# Fitting a minibinder to a DUF241 protein

The surface this binder covers is a set of helices on a DUF241 domain-containing protein from Eucalypteae. Valine, leucine, methionine and tyrosine side chains form a largely nonpolar patch, bordered by lysines, arginines and aspartates.

Target sequence: MAISSSKCGSNCHVRSISLPSRSHPTTLRIVDLINKLQSSWDEASTSSSGSICARLSGLEGVYVCLDDLLNIRSTQQTLSCSQREEFINELLDGSIQLLDVCDYIRQTLSCLKEQVSALQSALRRRKGESGIEMGVAEYTNFRKRMKKDTKRLMAVLRKMAAKFEDGQLENEDHHLSSVMRVVRDANLLSTSIFQSLLSFMAIQMSRPNRQISKWSIVSKLVHSKGAISCDEEDKQEAVNELESVDCTLTTMCKHMSREGADIEKLQVTQCKLEDLEIGIGRIEDALEGLYRCLIGTRASLLNIMSQ

Starting binder, 65 residues: MTKEEFKKKMIELIEKSLELVEEMEEIVEAYSNEENKKYTASIALDLAWAGLYLDRAEDIVEEMN

Structure prediction before any mutation:
């Protein structure tokens, strides 16, 4: 927790002028936020929309603090020197890469939301099996394209992370070195969180045996030790709404081809689609907040360059 | 040129372009070392984006009515 320095920093208009023997309090706060985010996601094997939203909101908080850091006078003075133009350009390049990824995902989620709405309408109209089958086919085709695009975007994220890791770090100025390190760490964290969002969007072709095997292993550990009873509750809360809909549609279509429409299965599907729509909306809201923070950070960098 | 001729030609050229992007990615990976990583990492990232956008263009062409 920070701890006493963050409390002091909020009201002290003169403390920042002395020679601190350690890193700036804002830098330490950013590191603390990053560490908290990383530790929280080690608990889940399957991500739900809720855990994705929490990660995105935490990442937004990191970039809010990073913007504060970039607006500190000493940071601006260090970065505005002409010998540092290469560093600012590297930071600007990183920011636009993250904005491009964020914008791509926002477009994909918007299209997914439209597809969910169209499928919900097809199910509600009750126009018989033909109308339902057409709606499901359109949704299924979109999901296949979405999974394919997500695989390629995952490759982009891996290359982006490698580029961030290889970024230059000059150590002559301790404050500059700290700023560059926390920016790199925040950007790397962003790639990791975007990768988890892409995994939620259905990168994995989960085989029933593989998922059953994983669940069976956890169940055996819980029974044999007894001290790990919490794992089942965490596992239940990490239900992936997209995967749930995909599986439910497969089951519904198999039954329909044999017996025709079943009101009970249609109602289950509608409930799952409602849960998914809510989850998509929450992810969109969290991603919008992050997107605005990334734009703000880029604006701060451009302002420094104009000095 | 008919719609069907356009789609067939565009898909063919996009698929060839994707093969070239993959070949360039392999060359960049094989050439990369600790001394040139700064440049090869940037090239690899741009090639990954190029592949992504070629896939998008192909999807749009396939969906034309």

The binder lays its second helix along this surface, from target Asp166 at one end to target Arg145 at the other. All structures and outcomes here come from computational prediction, with nothing measured. Each round makes substitutions in the incumbent, the best design so far.

## Round 1: p.Glu22Asp/p.Trp49His

Q: What follows from p.Glu22Asp/p.Trp49His, which shortens an acid on the binder's first helix and shrinks a ring on its second?

A: Predicted binding is reduced. Binder Trp49 hydrogen-bonds to target Gln97 and lies against Asp100, Val101, Leu153 and Val156, while binder Glu22 only grazes target Arg152. The variant cannot be placed reliably, so its contacts are unknown. Losing the broad indole ring is the likelier cause, though the substitutions are not tested separately.

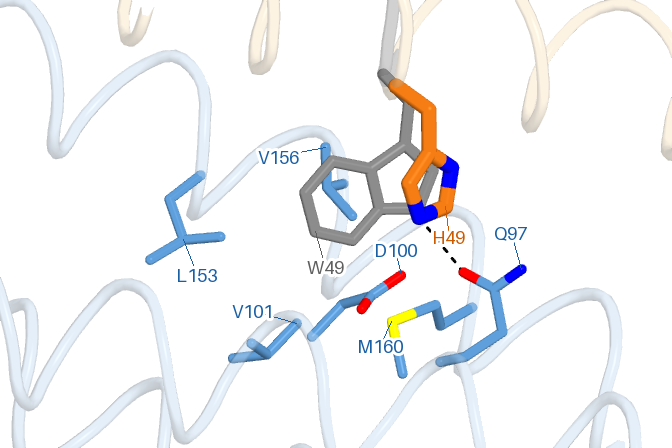
Binder p.Trp49His, old side chain gray and new orange, with target residues including Gln97, Val101 and Val156 in blue. Dashes in these pictures mark polar contacts in a single prediction; the discussion ignores those that don't recur across predictions.

## Round 2: p.Arg56Lys

Q: Does p.Arg56Lys, exchanging one positive side chain for another on the second helix, matter?

A: Predicted binding is essentially unchanged, and the incumbent stays. Arginine rests against target Tyr104, whereas lysine only brushes Tyr104 and Gln107. Binder Asp55 also gains contact with target Lys148. The guanidinium group seems to offer nothing special here.

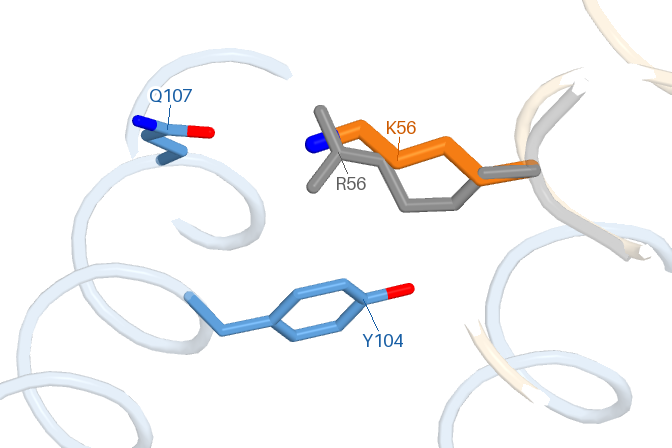
Binder p.Arg56Lys beside target Tyr104 and Gln107.

## Round 3: p.Ala48Ile

Q: How does a branched side chain midway along the second helix, p.Ala48Ile, fare?

A: The variant is a poorer predicted binder. Alanine's methyl group sits against target Val156, and with isoleucine no dependable binding arrangement emerges. The helices probably approach too closely here to admit the extra bulk.

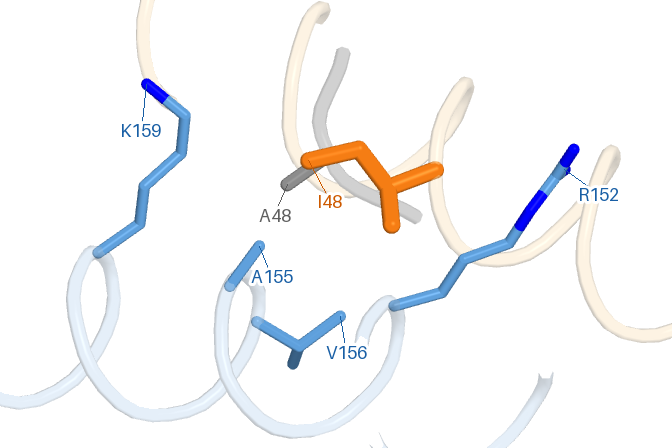
Binder p.Ala48Ile with target Arg152, Ala155, Val156 and Lys159.

## Round 4: p.Ala48Trp

Q: And a flat aromatic side chain at the same position, p.Ala48Trp?

A: Predicted affinity decreases, so Ala48 stays. Again the complex cannot be modelled with confidence. Tryptophan offers plenty of nonpolar surface, but the space alanine occupies beside target Val156 presumably cannot hold it.

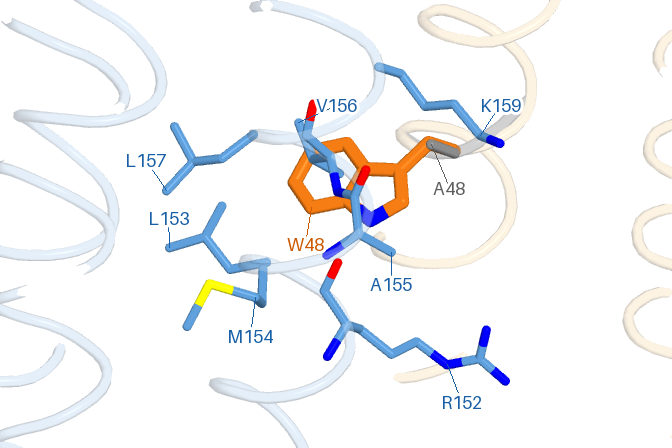
Binder p.Ala48Trp, overlaid on the earlier design's pose, near target Arg152, Ala155, Val156 and Lys159.

## Round 5: p.Ala44Ser

Q: What does adding a hydroxyl one turn earlier, p.Ala44Ser, do?

A: Predicted binding is improved, and Ser44 enters the incumbent. Alanine simply touches target Lys159, while serine hydrogen-bonds to it, plausibly giving the charged amine a polar partner for little added volume. Binder Ala48 also gains contact with that lysine, as binder Ala41 eases away from target Lys163.

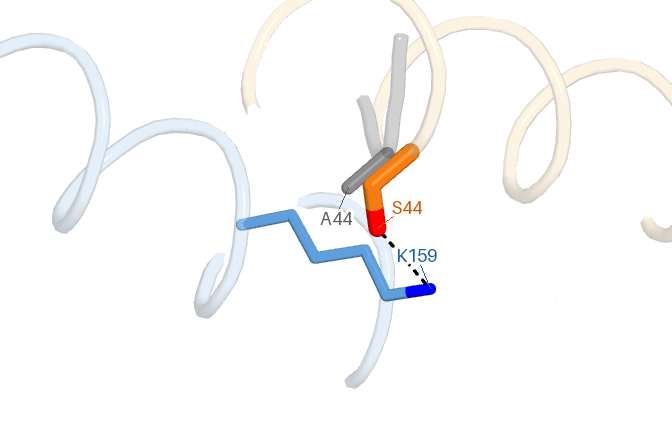
Binder p.Ala44Ser next to target Lys159.

## Round 6: p.Asp55Gln

Q: What happens when p.Asp55Gln replaces an acid on the second helix with a longer, neutral amide?

A: Predicted affinity increases, and Gln55 is carried forward. In the incumbent, Asp55 forms salt bridges with target Lys148 and Arg152 but also lies near the negative Asp149. Glutamine still touches both basic residues and hydrogen-bonds to Arg152. Relief from repulsion apparently outweighs the lost salt bridges, so a charge should be judged against all its neighbours.

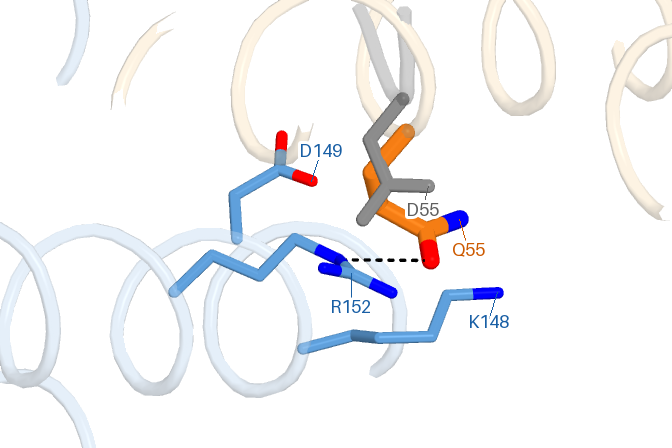
Binder p.Asp55Gln among target Lys148, Asp149 and Arg152.

## Round 7: p.Gln55Glu/p.Glu63Arg

Q: What about p.Gln55Glu/p.Glu63Arg, making position 55 acidic and reversing a charge in the binder's terminal loop?

A: The pair is predicted to destabilize the complex and is dropped. Glu55 forms a salt bridge with target Arg152 but loses glutamine's contact with Lys148. At position 63, a salt bridge to target Arg145 gives way to neighbouring positive charges. Either change could be responsible.

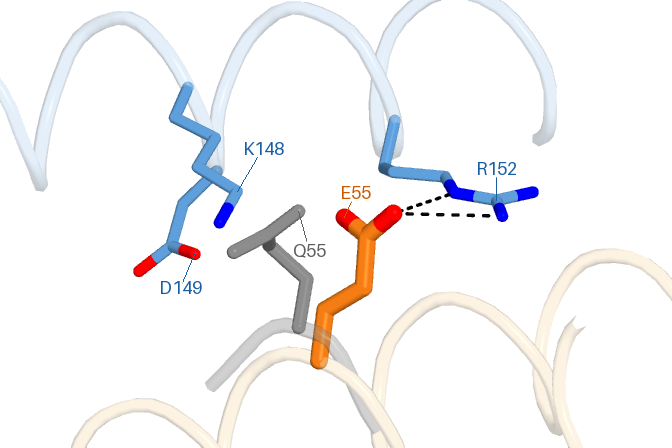
Binder p.Gln55Glu with target Lys148, Asp149 and Arg152.

## Round 8: p.Arg56Lys

Q: With Ser44 and Gln55 now in the binder, how does p.Arg56Lys behave?

A: Predicted affinity stays about level, and Arg56 is retained. This time lysine lies against target Tyr104 as arginine does, suggesting that either long side chain can cover the ring.

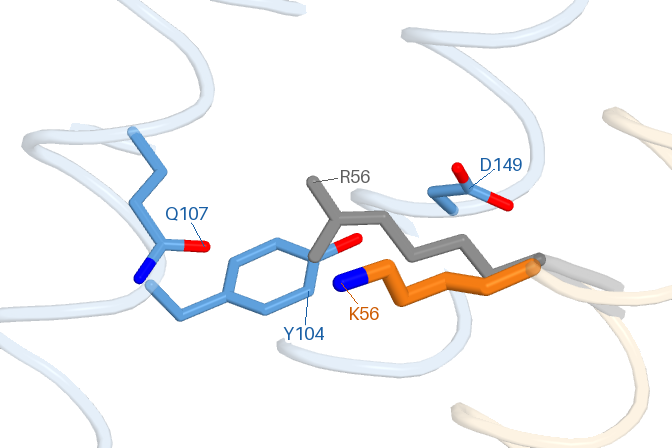
Binder p.Arg56Lys near target Tyr104, Gln107 and Asp149.

## Round 9: p.Glu25Gln/p.Ala48Met

Q: What comes of p.Glu25Gln/p.Ala48Met, an amide on the first helix and a flexible nonpolar chain on the second?

A: This is a poorer predicted binder, and neither substitution is kept. Position 25 loses its faint contact with target Lys159, while Met48 adds target Ala155 to alanine's partners, Val156 and Lys159.

Elsewhere, binder Asp46, Trp49 and Asp59 gain interactions with target Gln97, Tyr104 and Arg152, respectively. However, binder Ser42 and Ser44 lose their hydrogen bonds to target Lys163 and Lys159, and binder Leu52 leaves target Asp149. Methionine may be displacing the helix, which would fit the other bulky replacements at 48.

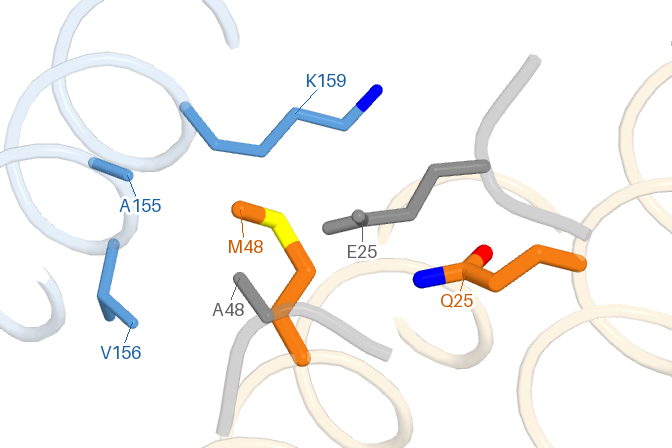
Binder p.Glu25Gln/p.Ala48Met with target Ala155, Val156 and Lys159.

## Round 10: p.Trp49Ser

Q: How does the design respond to p.Trp49Ser, a small polar residue in mid-helix?

A: Predicted binding is greatly reduced, and Trp49 stays. Serine only skims target Val156, giving up tryptophan's hydrogen bond to Gln97 and its contacts with Asp100, Val101 and Leu153. Binder Leu52 trades target Asp149 for Val156. This lone substitution supports the idea that the indole anchors the interface.

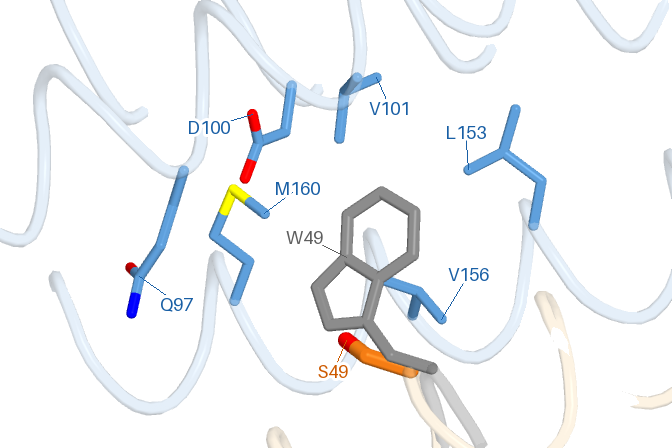
Binder p.Trp49Ser amid target Gln97, Asp100, Val101, Leu153, Val156 and Met160.

## Round 11: p.Ala41Ser

Q: What does a hydroxyl do early in the second helix, with p.Ala41Ser?

A: It leaves predicted binding about the same, so Ala41 remains. Both side chains only just reach target Lys163. Unlike binder Ser44, this serine makes no hydrogen bond to the target: a nearby lysine does not guarantee suitable geometry.

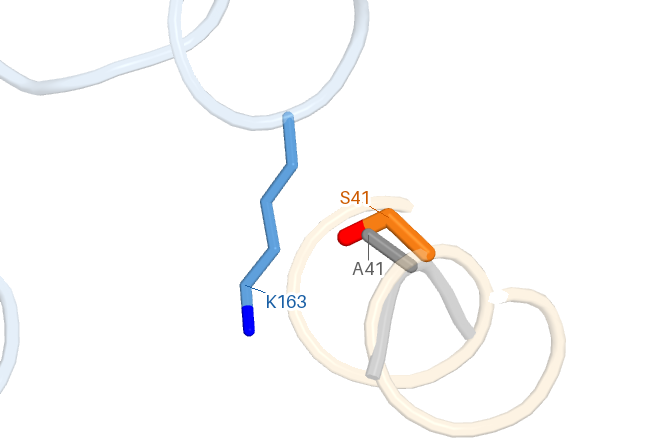
Binder p.Ala41Ser beside target Lys163.

## Round 12: p.Glu25Gln/p.Asp59Asn

Q: Suppose an acid on each helix becomes its amide, p.Glu25Gln/p.Asp59Asn. What then?

A: The result is a better predicted binder, and both substitutions join the incumbent. Asp59 sits near the like charge of target Asp149, whereas asparagine hydrogen-bonds to that acid and still touches target Arg145. Position 25 grazes target Lys159 before and after.

Binder Glu62 gains a salt bridge with target Lys148, while binder Ala48 loses contact with target Lys159 and binder Gln55 its hydrogen bond to target Arg152. Turning repulsion into a hydrogen bond is a plausible explanation, but Asn59 is not tested alone.

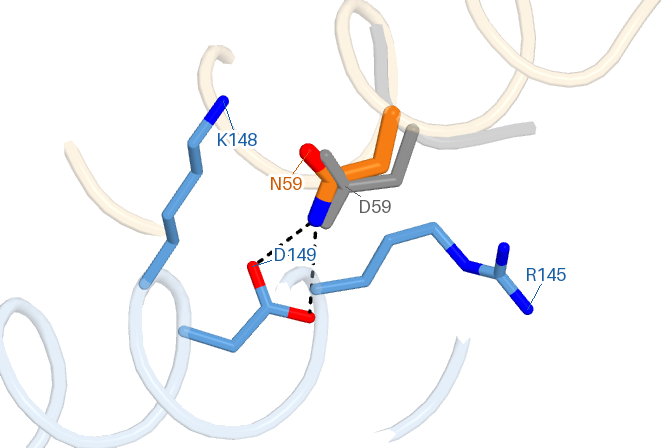
Binder p.Asp59Asn with target Arg145, Lys148 and Asp149.

## Round 13: p.Glu22Asn/p.Glu62Tyr

Q: Another acid leaves each helix in p.Glu22Asn/p.Glu62Tyr. What is the effect?

A: Predicted affinity decreases, and both glutamates stay. In the incumbent, Glu22 forms a salt bridge with target Arg152, and Glu62 with target Lys148. Asn22 scarcely reaches the arginine and Tyr62 finds no consistent partner, although binder Arg56 gains a hydrogen bond to target Gln107. At least one of these acids probably contributes useful attraction.

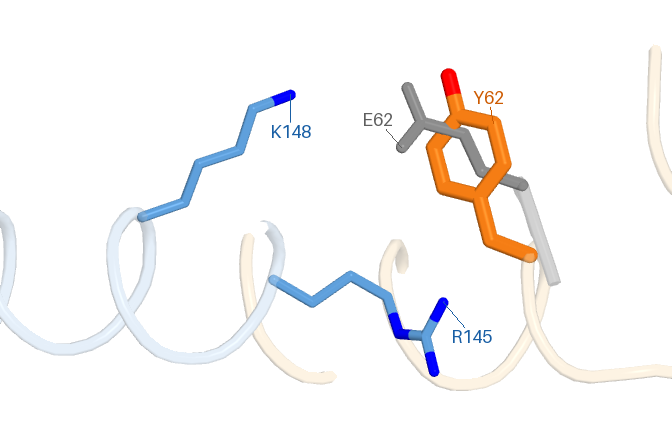
Binder p.Glu62Tyr near target Arg145 and Lys148.

## Round 14: p.Gly51Ala/p.Glu63Pro

Q: How does p.Gly51Ala/p.Glu63Pro, restricting the backbone in the second helix and the terminal loop, turn out?

A: The pair is predicted to stabilize the complex, and both are kept. Position 51 remains at the fringe of target Arg152. Pro63 touches target Arg145 without glutamate's salt bridge, and binder Glu62 loses its bridge to target Lys148. The contacts do not explain the gain. Alanine's preference for helices or proline's rigidity might help, but their effects cannot be separated.

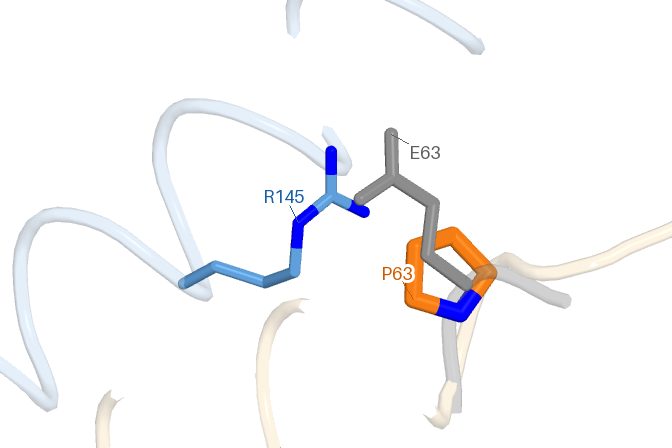
Binder p.Glu63Pro beside target Arg145.

## Round 15: p.Leu45Tyr

Q: What changes with p.Leu45Tyr, an aromatic ring in place of leucine on the second helix?

A: Predicted binding is effectively unchanged, and Leu45 stays. Tyrosine keeps leucine's contacts with target Gln97, Val156, Lys159 and Met160, and adds Lys163. Meanwhile binder Trp49 loses its hydrogen bond to target Gln97 and its contact with Leu153, so gains and losses may cancel.

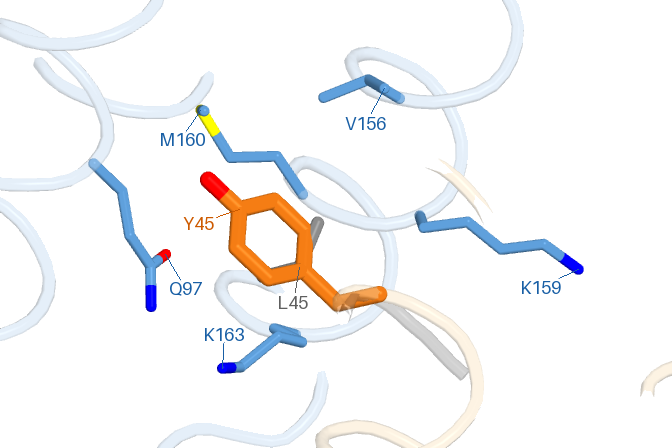
Binder p.Leu45Tyr among target Gln97, Val156, Lys159, Met160 and Lys163.

## The resulting design and what this target wants

The best design is the incumbent from round 14, carrying p.Glu25Gln/p.Ala44Ser/p.Gly51Ala/p.Asp55Gln/p.Asp59Asn/p.Glu63Pro. It is a far better predicted binder than the start, with a confidently modelled interface.

Final sequence: MTKEEFKKKMIELIEKSLELVEEMQEIVEAYSNEENKKYTASISLDLAWAALYLQRAENIVEPMN

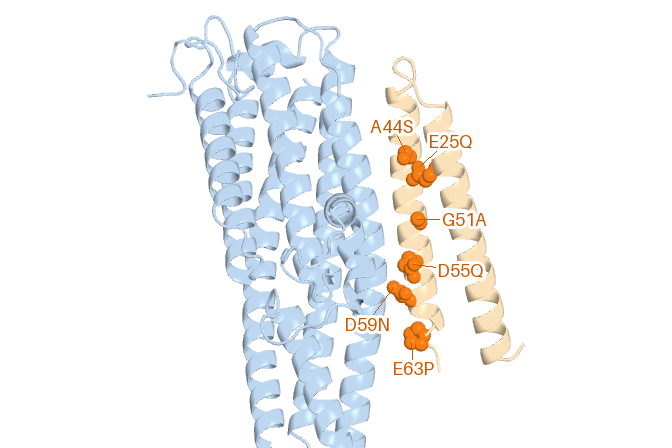
The final complex, target pale blue and binder pale orange, with side chains that differ from the start as orange spheres.

The predictions favor a helix with a nonpolar centre. Binder Trp49 spans target Val101, Leu153 and Val156, flanked by binder Leu45 against target Met160 and binder Leu52 against target Tyr104 and Leu153. Binder position 48 does best as a small alanine, whereas 45 tolerates tyrosine and 56 accepts arginine or lysine.

Around that centre, they favor polar groups matched to their neighbours: serine at binder 44 for target Lys159, and neutral amides at 55 and probably 59, where target Asp149 interrupts a basic patch. Binder Ala51 and Pro63 are favored as a pair.

The predictions argue against shrinking binder Trp49 or enlarging Ala48. Less certainly, they also disfavor an acid beside target Asp149, a positive charge facing target Arg145, and removing binder Glu22 and Glu62 together.